The starting design is a 70-residue minibinder that lays two helices against 2-amino-4-hydroxy-6-hydroxymethyldihydropteridine diphosphokinase, a folate-pathway enzyme from Actinomycetota.

Target: MNSTPAVLALGANLGDPMAALKGAIAALSQHPKIVITSVSSIYQTDPVGGPEQGAYLNAVLLAQTTLTAHALLDAVHEIENTWFRTREVRWGPRTLDIDVITFGELIATDEVLTLPHPRAQEREFVLVPWLEIDPAAMLPGVGPVRELPAAKSFEGVRLIQALPFAELQP

Starting design: MTRLERLKARLAEEMEAHVALMEILFDAYREAKGDERQQERIADAIRGVGRAYGLLFADLIRQIREEEAR

The two are predicted to dock like this:
């Protein structure tokens, strides 16, 4: 059985971002070629763009997958698109973003895919949750996540809900 | 209350306590901005508390699963 570990980062803003994250986790868990092995706590990131933006909620997942890197990217995009369509919202801040942070040890860049994710090393809202569930996390081509400046800072994030893993188990 | 019900109630209480304590620590970290040594101490506390609660949650979940299997 050839499976590859992957790290996924989820983000959703004000509206019902908790429902968006939970729905995304459920959709990923239901995919026949994706097995979620760990889910971080839910973190809140303060809004930057103004009062209408609301707070972002963020989480990180560890997964195993038999998909290729491109197929995984397609799968996460389909889940994002399905969430958008089912809300029937045509405007406003209600984004659901699912980013592929790592795919095994792969270092790759093409027209649609850059791995590891090119901005992950700068983002507290990726690195802090990731270290919560994998203290030994490594960013291919960069090094240990625990040594990155953004991983050592808690300026822009705060934990708001613990243990969403219990909510994933029937 | 059954043992299963007590374990689930305990887990819920610990989840709330973890969030409440982390809120205090994250606020303290932000208030210590400009004091690198104090921020480092608080960051260490955040990581230590997270590890301790992670172990507690894993143990409580294990006990709950064992009870459900009886």
């Amino acid at each position: 059985m050839n499976s590859t570990p992957a790290v996924l980062a989820l983000g959703a803003n004000l509206g019902d971002p908790m429902a968006a994250l939970k729905g995304a986790i459920a959709a990923l868990s239901q995919h026949p070629k994706i097995v979620i092995t760990s889910v971080s706590s839910i973190y809140q990131t303060d809004p930057v763009g103004g009062p209408e933006q609301g707070a972002y909620l963020n989480a990180v997942l560890l997964a195993q997958t038999t998909l290729t890197a491109h197929a995984l990217l397609d799968a996460v995009h389909e889940i994002e698109n399905t969430w958008f369509r089912t809300r029937e919202v045509r405007w406003g801040p209600r984004t659901l973003d699912i980013d592929v942070i790592t795919f095994g040890e792969l270092i790759a860049t093409d027209e649609v895919l850059t791995l590891p994710h090119p901005r992950a090393q700068e983002r507290e809202f990726v690195l802090v949750p990731w270290l919560e569930i994998d203290p030994a996390a490594m960013l291919p081509g960069v090094g240990p996540v625990r040594e990155l400046p953004a991983a050592k800072s808690f300026e822009g994030v705060r934990l708001i809900q613990a243990l969403p893993f219990a909510e994933l188990q029937p | 209350m059954t043992r299963l019900e007590r374990l689930k109630a305990r887990l819920a209480e610990e989840m709330e306590a973890h969030v409440a304590l982390m809120e205090i620590l994250f606020d303290a970290y932000r208030e210590a901005k400009g004091d690198e040594r104090q921020q480092e101490r608080i960051a260490d506390a955040i990581r230590g508390v997270g590890r301790a609660y992670g172990l507690l949650f894993a143990d409580l979940i294990r006990q709950i699963r064992e009870e459900e299997a009886r």

Every structure and outcome here comes from computer prediction, and none has been measured at the bench.

The binder's first helix runs along a target strand and its flanking loops, with Met15, Val19 and Met22 covering the stretch from Leu159 to Leu163. Further along, binder Phe26, Tyr29, Ala43 and Ile46 gather around target Phe154, and binder Asp27 forms a salt bridge with target Arg158. Each mutant is built on, and compared with, the best design so far, called the incumbent. Replacements are always in the binder.

The first mutant, Leu21Met with Tyr29Phe and Arg47Leu, is predicted to weaken binding. Tyr29 lies against target Ser153, Phe154 and Glu155, whereas Arg47 only grazes the target and Leu21 has no lasting contact. The mutant cannot be placed reliably, so the effects of losing a hydroxyl and a charge stay unresolved.

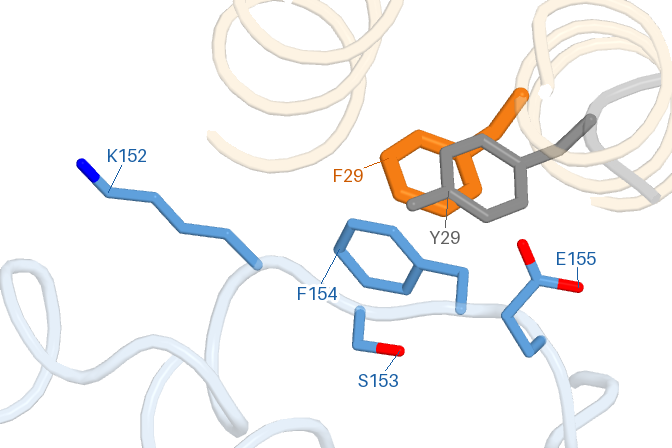
Tyr29Phe beside target Lys152 to Glu155, with the old side chain in gray, the new one in orange and target residues in blue. Dashes in these pictures mark polar contacts in a single prediction; the text goes by what most predictions agree on, which may be fewer bonds.

Val19Ile alone is predicted to be strongly deleterious. Valine rests on target Leu159 through Ala162, and with isoleucine no convincing complex emerges. The extra carbon may be hard to accommodate in this design's fit against the strand.

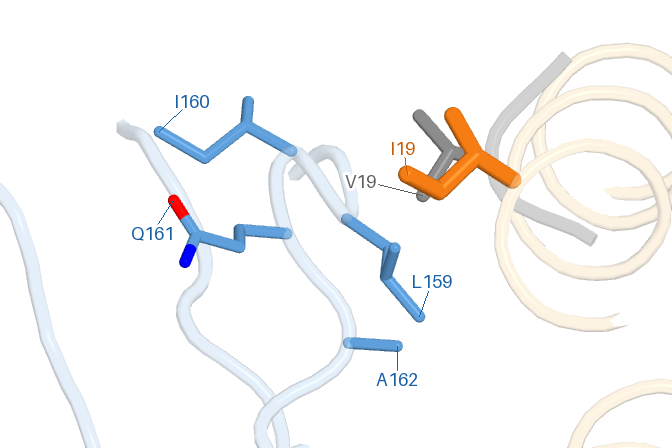
Val19Ile with target Leu159, Ile160, Gln161 and Ala162.

Together, Glu23Asn, Tyr29His and Ile61Val are predicted to strengthen binding greatly. Glu23 only brushes target Arg158, but Asn23 packs against Arg158 and Leu159 and hydrogen-bonds to the Leu159 backbone, as suits an amide beside a strand. His29 keeps contact with target Phe154 and bonds to the backbone of Lys152 and Ser153, while Val61 settles on target Ala166. Binder Phe26 also reaches target Tyr43, and binder Arg30 bonds to the Phe154 backbone. The new backbone bonds plausibly help, though no single replacement can take the credit. This mutant becomes the incumbent.

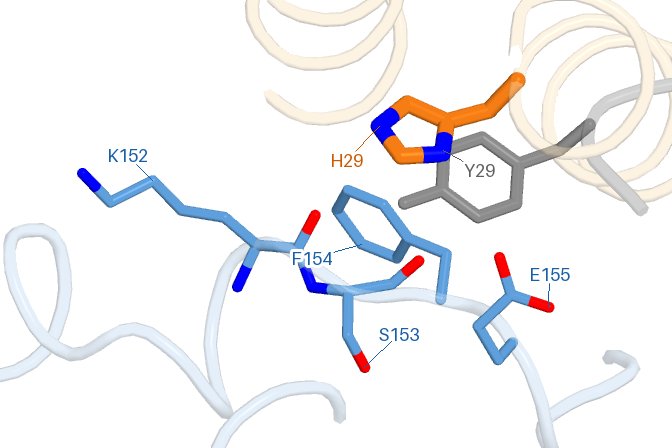
Tyr29His with target Lys152, Ser153, Phe154 and Glu155.

Pairing His29Arg with Arg65Lys is predicted to be very damaging. Arg29 retains the bond to the backbone of target Lys152 but loses the one to Ser153, and it brings a positive charge near that lysine. Lys65 gives up arginine's hydrogen bond to target Gln169 and hardly reaches Ala166. Either change could contribute.

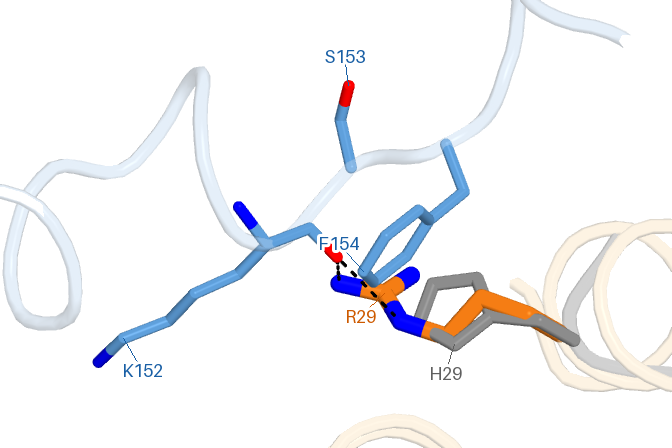
His29Arg with target Lys152, Ser153 and Phe154.

Arg65Gln is predicted to be neutral, and the incumbent stays. Glutamine keeps neither the packing on target Ala166 nor the bond to Gln169. Those contacts appear dispensable, which shifts suspicion for the previous result toward Arg29.

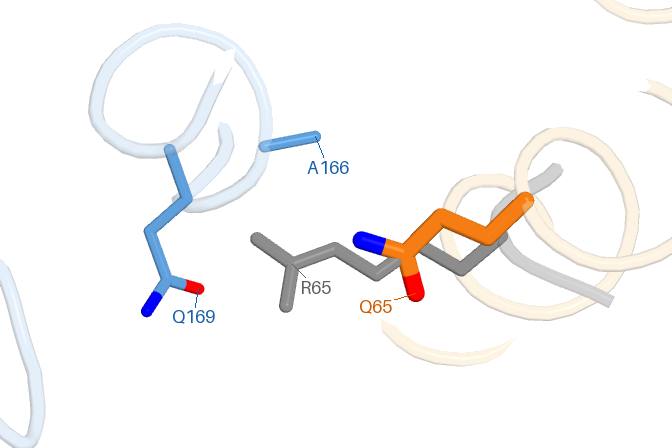
Arg65Gln with target Ala166 and Gln169.

The combination of Leu11Ser and Phe26Arg is predicted to weaken binding severely. Leu11 merely skims target Pro164, but Phe26 nestles among target Tyr43, Phe154, Val157 and Arg158. The mutant has no dependable docked position. Exchanging an aromatic ring for a charge in that largely nonpolar patch is the likelier cause.

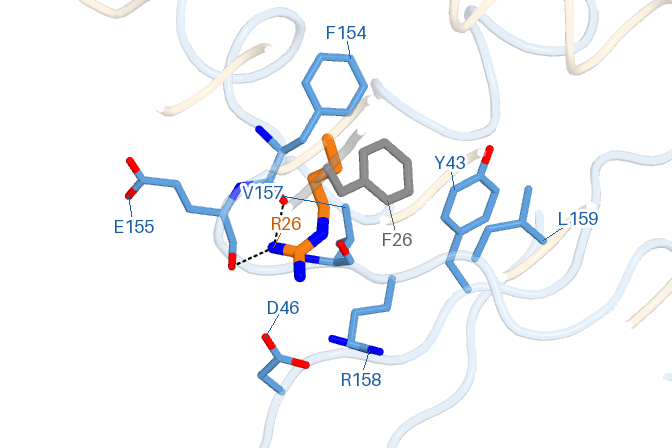
Phe26Arg with target Tyr43, Phe154, Val157, Arg158 and nearby residues.

For Ile46Gln, the predicted effect is highly deleterious. Isoleucine packs against the ring of target Phe154, and with glutamine the binder's placement becomes uncertain. A polar amide probably makes a poor cover for that ring, and it may also disturb packing between the binder's helices.

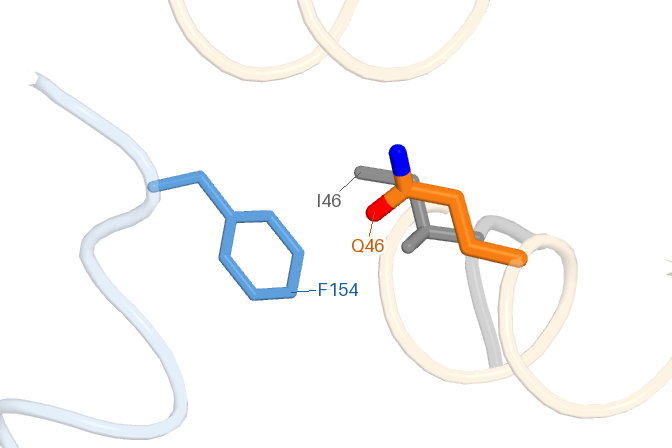
Ile46Gln with target Phe154.

Phe26Asp with Val61Ala is predicted to do major damage, leaving no trustworthy model of the complex. Aspartate removes the ring that fills the patch beside target Phe154, and alanine shortens the side chain touching target Ala166. Both charges have now fared badly at position 26, although each came with another replacement.

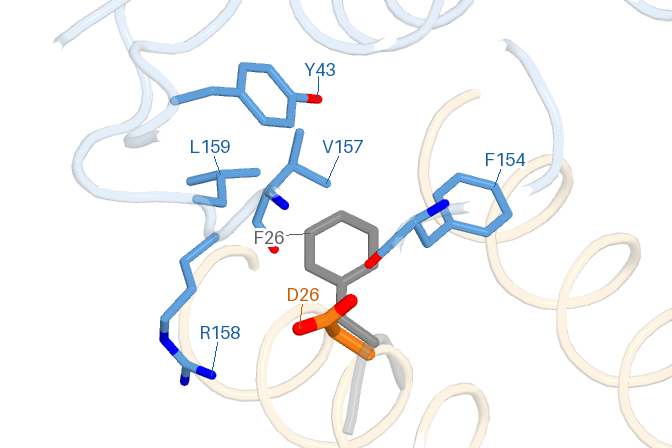
Phe26Asp, laid onto the incumbent's pose, with target Tyr43, Phe154 and Val157 to Leu159.

A mutant carrying Met15Gln, Val19Ile and His29Tyr is predicted to weaken binding. Gln15 keeps methionine's contact with target Ala162 but drops Pro164. Tyr29 loses the bond to the backbone of target Ser153, and binder Val61 leaves target Ala166. Ile19 touches the same strand residues as valine, so the visible losses lie elsewhere.

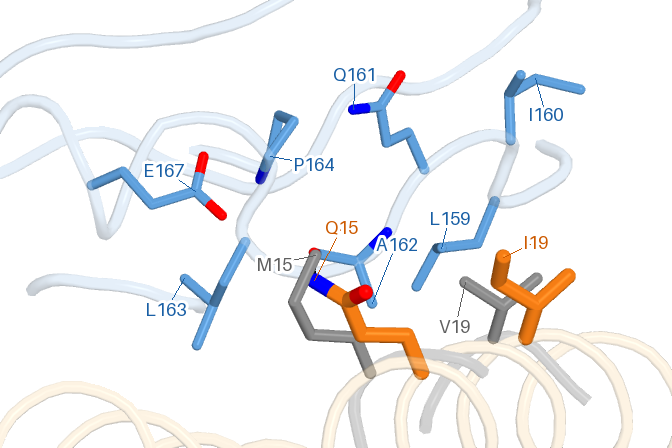
Val19Ile and Met15Gln with target Leu159 to Pro164 and Glu167.

Arg65Ala is predicted to be tolerated, with no real gain or loss. Like glutamine, alanine lets go of target Ala166 and Gln169. A hydrogen bond at the rim of an interface often adds little, perhaps because water serves both partners about as well.

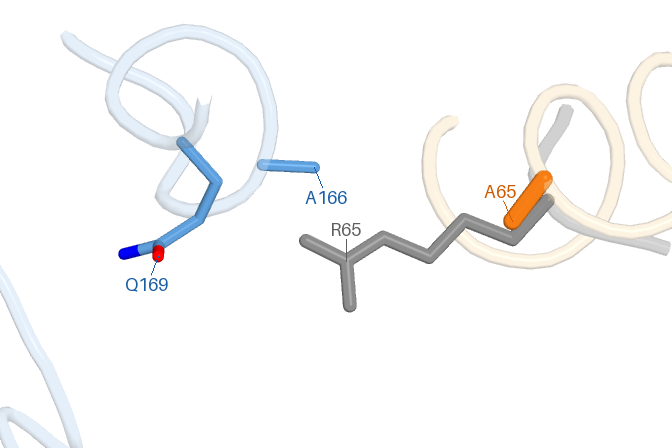
Arg65Ala with target Ala166 and Gln169.

Leu11Met, Asn23Trp and Arg65Ile are jointly predicted to be very deleterious, and the binder finds no convincing seat. Leu11 makes only glancing contact, and Arg65 has been expendable. Trp23 is thus the main suspect, since it puts a bulky ring where a small amide bonds to the backbone of target Leu159.

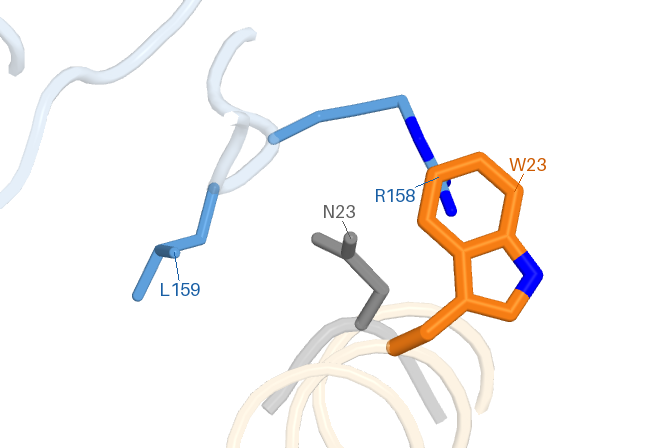
Asn23Trp, laid onto the incumbent's pose, with target Arg158 and Leu159.

The predicted effect of His29Ser with Val61Leu is neutral, so neither is kept. Serine loses histidine's backbone bonds and only brushes target Lys152 and Phe154. Meanwhile, Leu61 reaches target Pro164 as well as Ala166, and binder Glu40 forms a salt bridge with Lys152. The gains may offset the losses, or the histidine's bonds may matter less than they seem to.

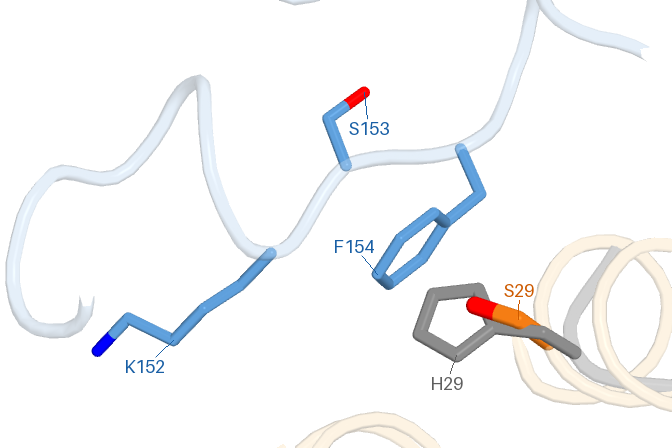
His29Ser with target Lys152, Ser153 and Phe154.

Gly50Ala is predicted to be beneficial and gives a new incumbent. Neither residue holds a steady contact with the target, so contacts do not explain the gain. Alanine favors helices more than glycine does and may stiffen the binder's second helix.

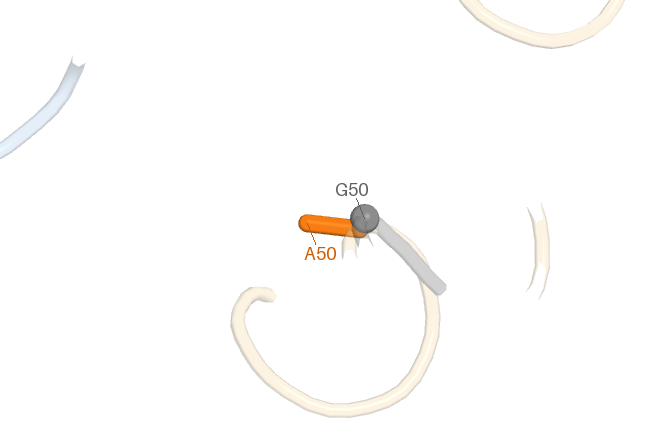
Gly50Ala, with no target residue close enough to be drawn.

Combining Met22Asn, Phe26Arg and Asp27Glu is predicted to weaken binding sharply. Asn22 still touches target Leu159, and Arg26 bonds to the backbone of target Phe154, Glu155 and Val157, but it misses Tyr43. Glu27 loses the salt bridge to target Arg158. Binder Asn23 and Arg30 also lose their backbone bonds to Leu159 and Phe154, respectively. The new hydrogen bonds apparently cannot make up for what is given away.

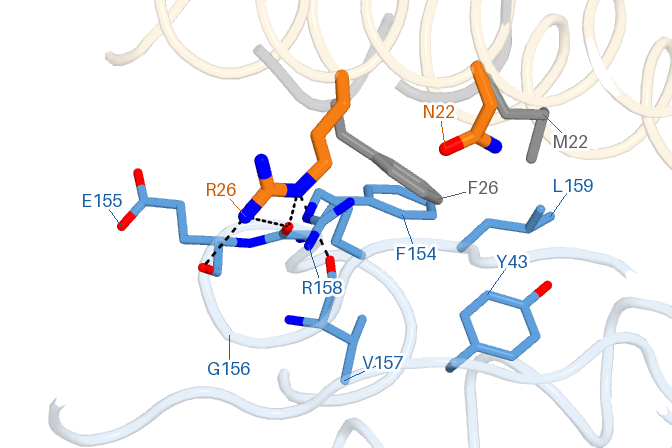
Phe26Arg and Met22Asn with target Tyr43 and Phe154 to Leu159.

His18Leu is predicted to be neutral and is not adopted. Histidine packs on target Leu159, whereas leucine lightly touches Ser41, Glu132, Leu159 and Ala162, and binder Ala50 now meets Glu132. One firmer contact seems to be traded evenly for looser ones.

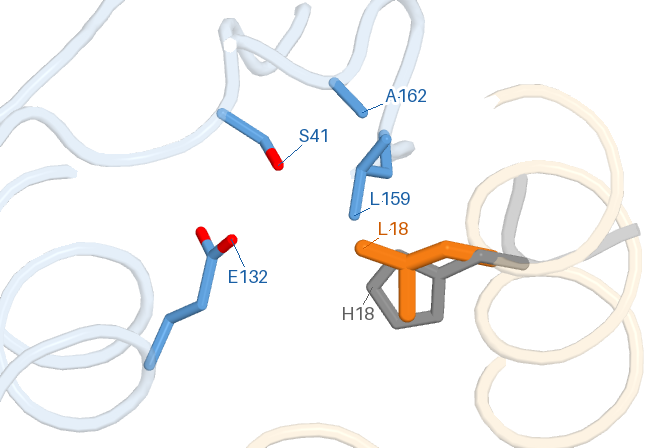
His18Leu with target Ser41, Glu132, Leu159 and Ala162.

With His18Val, Arg30Trp and Ala58Phe, the prediction is a large weakening of binding. Val18 slips off target Leu159, and position 58 makes no steady contact before or after. Trp30 still lies against target Glu155 but loses arginine's bonds to the backbone of Phe154 and Val157. That loss is a plausible cause, and it comes despite removing a positive charge near target Arg158.

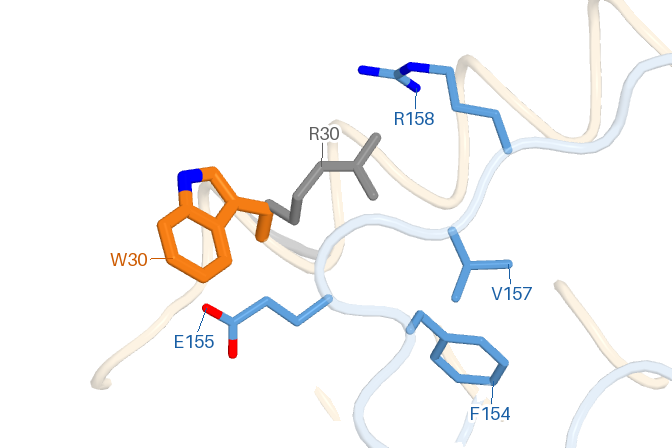
Arg30Trp with target Phe154, Glu155, Val157 and Arg158.

Val19Ile together with Ala43Phe is predicted to be advantageous, and both pass into the new incumbent. Ala43 scarcely reaches target Phe154, whereas Phe43 packs against Leu131, Arg146, Lys152 and Phe154, a surface whose nonpolar groups and long side chains suit a ring. Ile19 adds target Ala162 to its strand contacts, while binder His29 loses its hold on target Ser153. Phe43 is the more obvious source of the gain, but it is not tested alone. The effect of isoleucine, so damaging in the starting design, appears to depend on its surroundings.

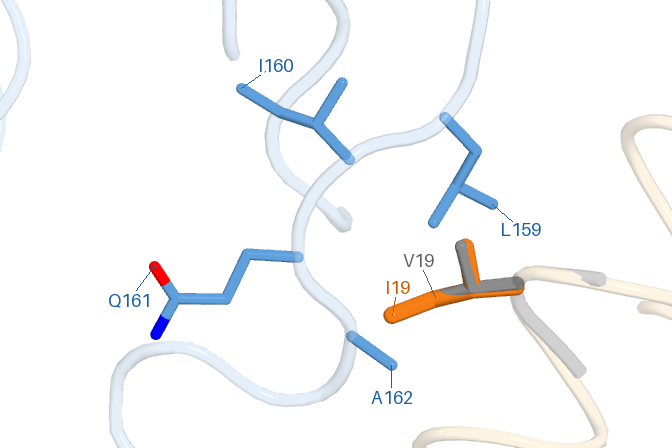
Val19Ile with target Leu159 to Ala162.

Met15Glu, Arg47Leu and Tyr53Phe together are predicted to be deleterious. Glu15 trades target Leu163 for Pro164 and puts a charge on a nonpolar loop. Leu47 removes a like-charge encounter with target Arg146 and packs on Leu131, while position 53 has no steady contact either way. Binder Leu11 also loses target Leu163, and binder Phe26 loses target Val157 and Arg158, suggesting a shift that outweighs any electrostatic relief.

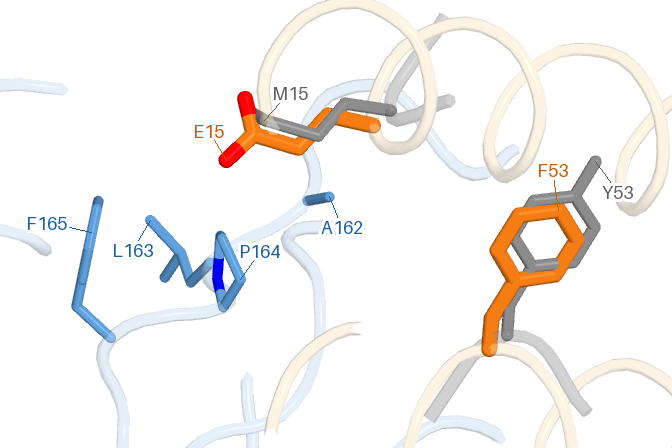
Met15Glu and Tyr53Phe with target Ala162, Leu163, Pro164 and Phe165.

The best design overall carries Val19Ile, Glu23Asn, Tyr29His, Ala43Phe, Gly50Ala and Ile61Val. Its interface is modelled with confidence, and it is predicted to bind far better than the starting design.

Final design: MTRLERLKARLAEEMEAHIALMNILFDAHREAKGDERQQERIFDAIRGVARAYGLLFADLVRQIREEEAR

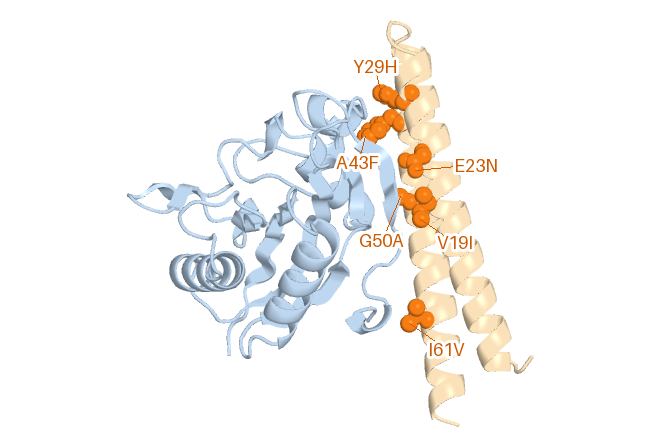
The final complex, with the target in pale blue, the binder in pale orange and side chains that differ from the start as orange spheres.

Against this target, the predictions favor a nonpolar enclosure for Phe154, made from aromatic rings at binder positions 26 and 43 and an aliphatic side chain at 46. They also favor hydrogen bonds to the target's backbone, from a small amide at binder position 23 and arginine at 30. Histidine suits 29, although serine is tolerated there alongside Leu61. Along target Leu159 to Leu163, the better designs keep methionines at binder positions 15 and 22 and a branched hydrophobic residue at 19, whose best size depends on context. Alanine is preferred to glycine at 50, while 65 needs no particular contact and 18 accepts leucine.

The clearest predicted liability is a polar amide at 46. Evidence from combined replacements also argues against a charge at 26, polar side chains at 15, arginine at 29, and tryptophan at 23 or 30.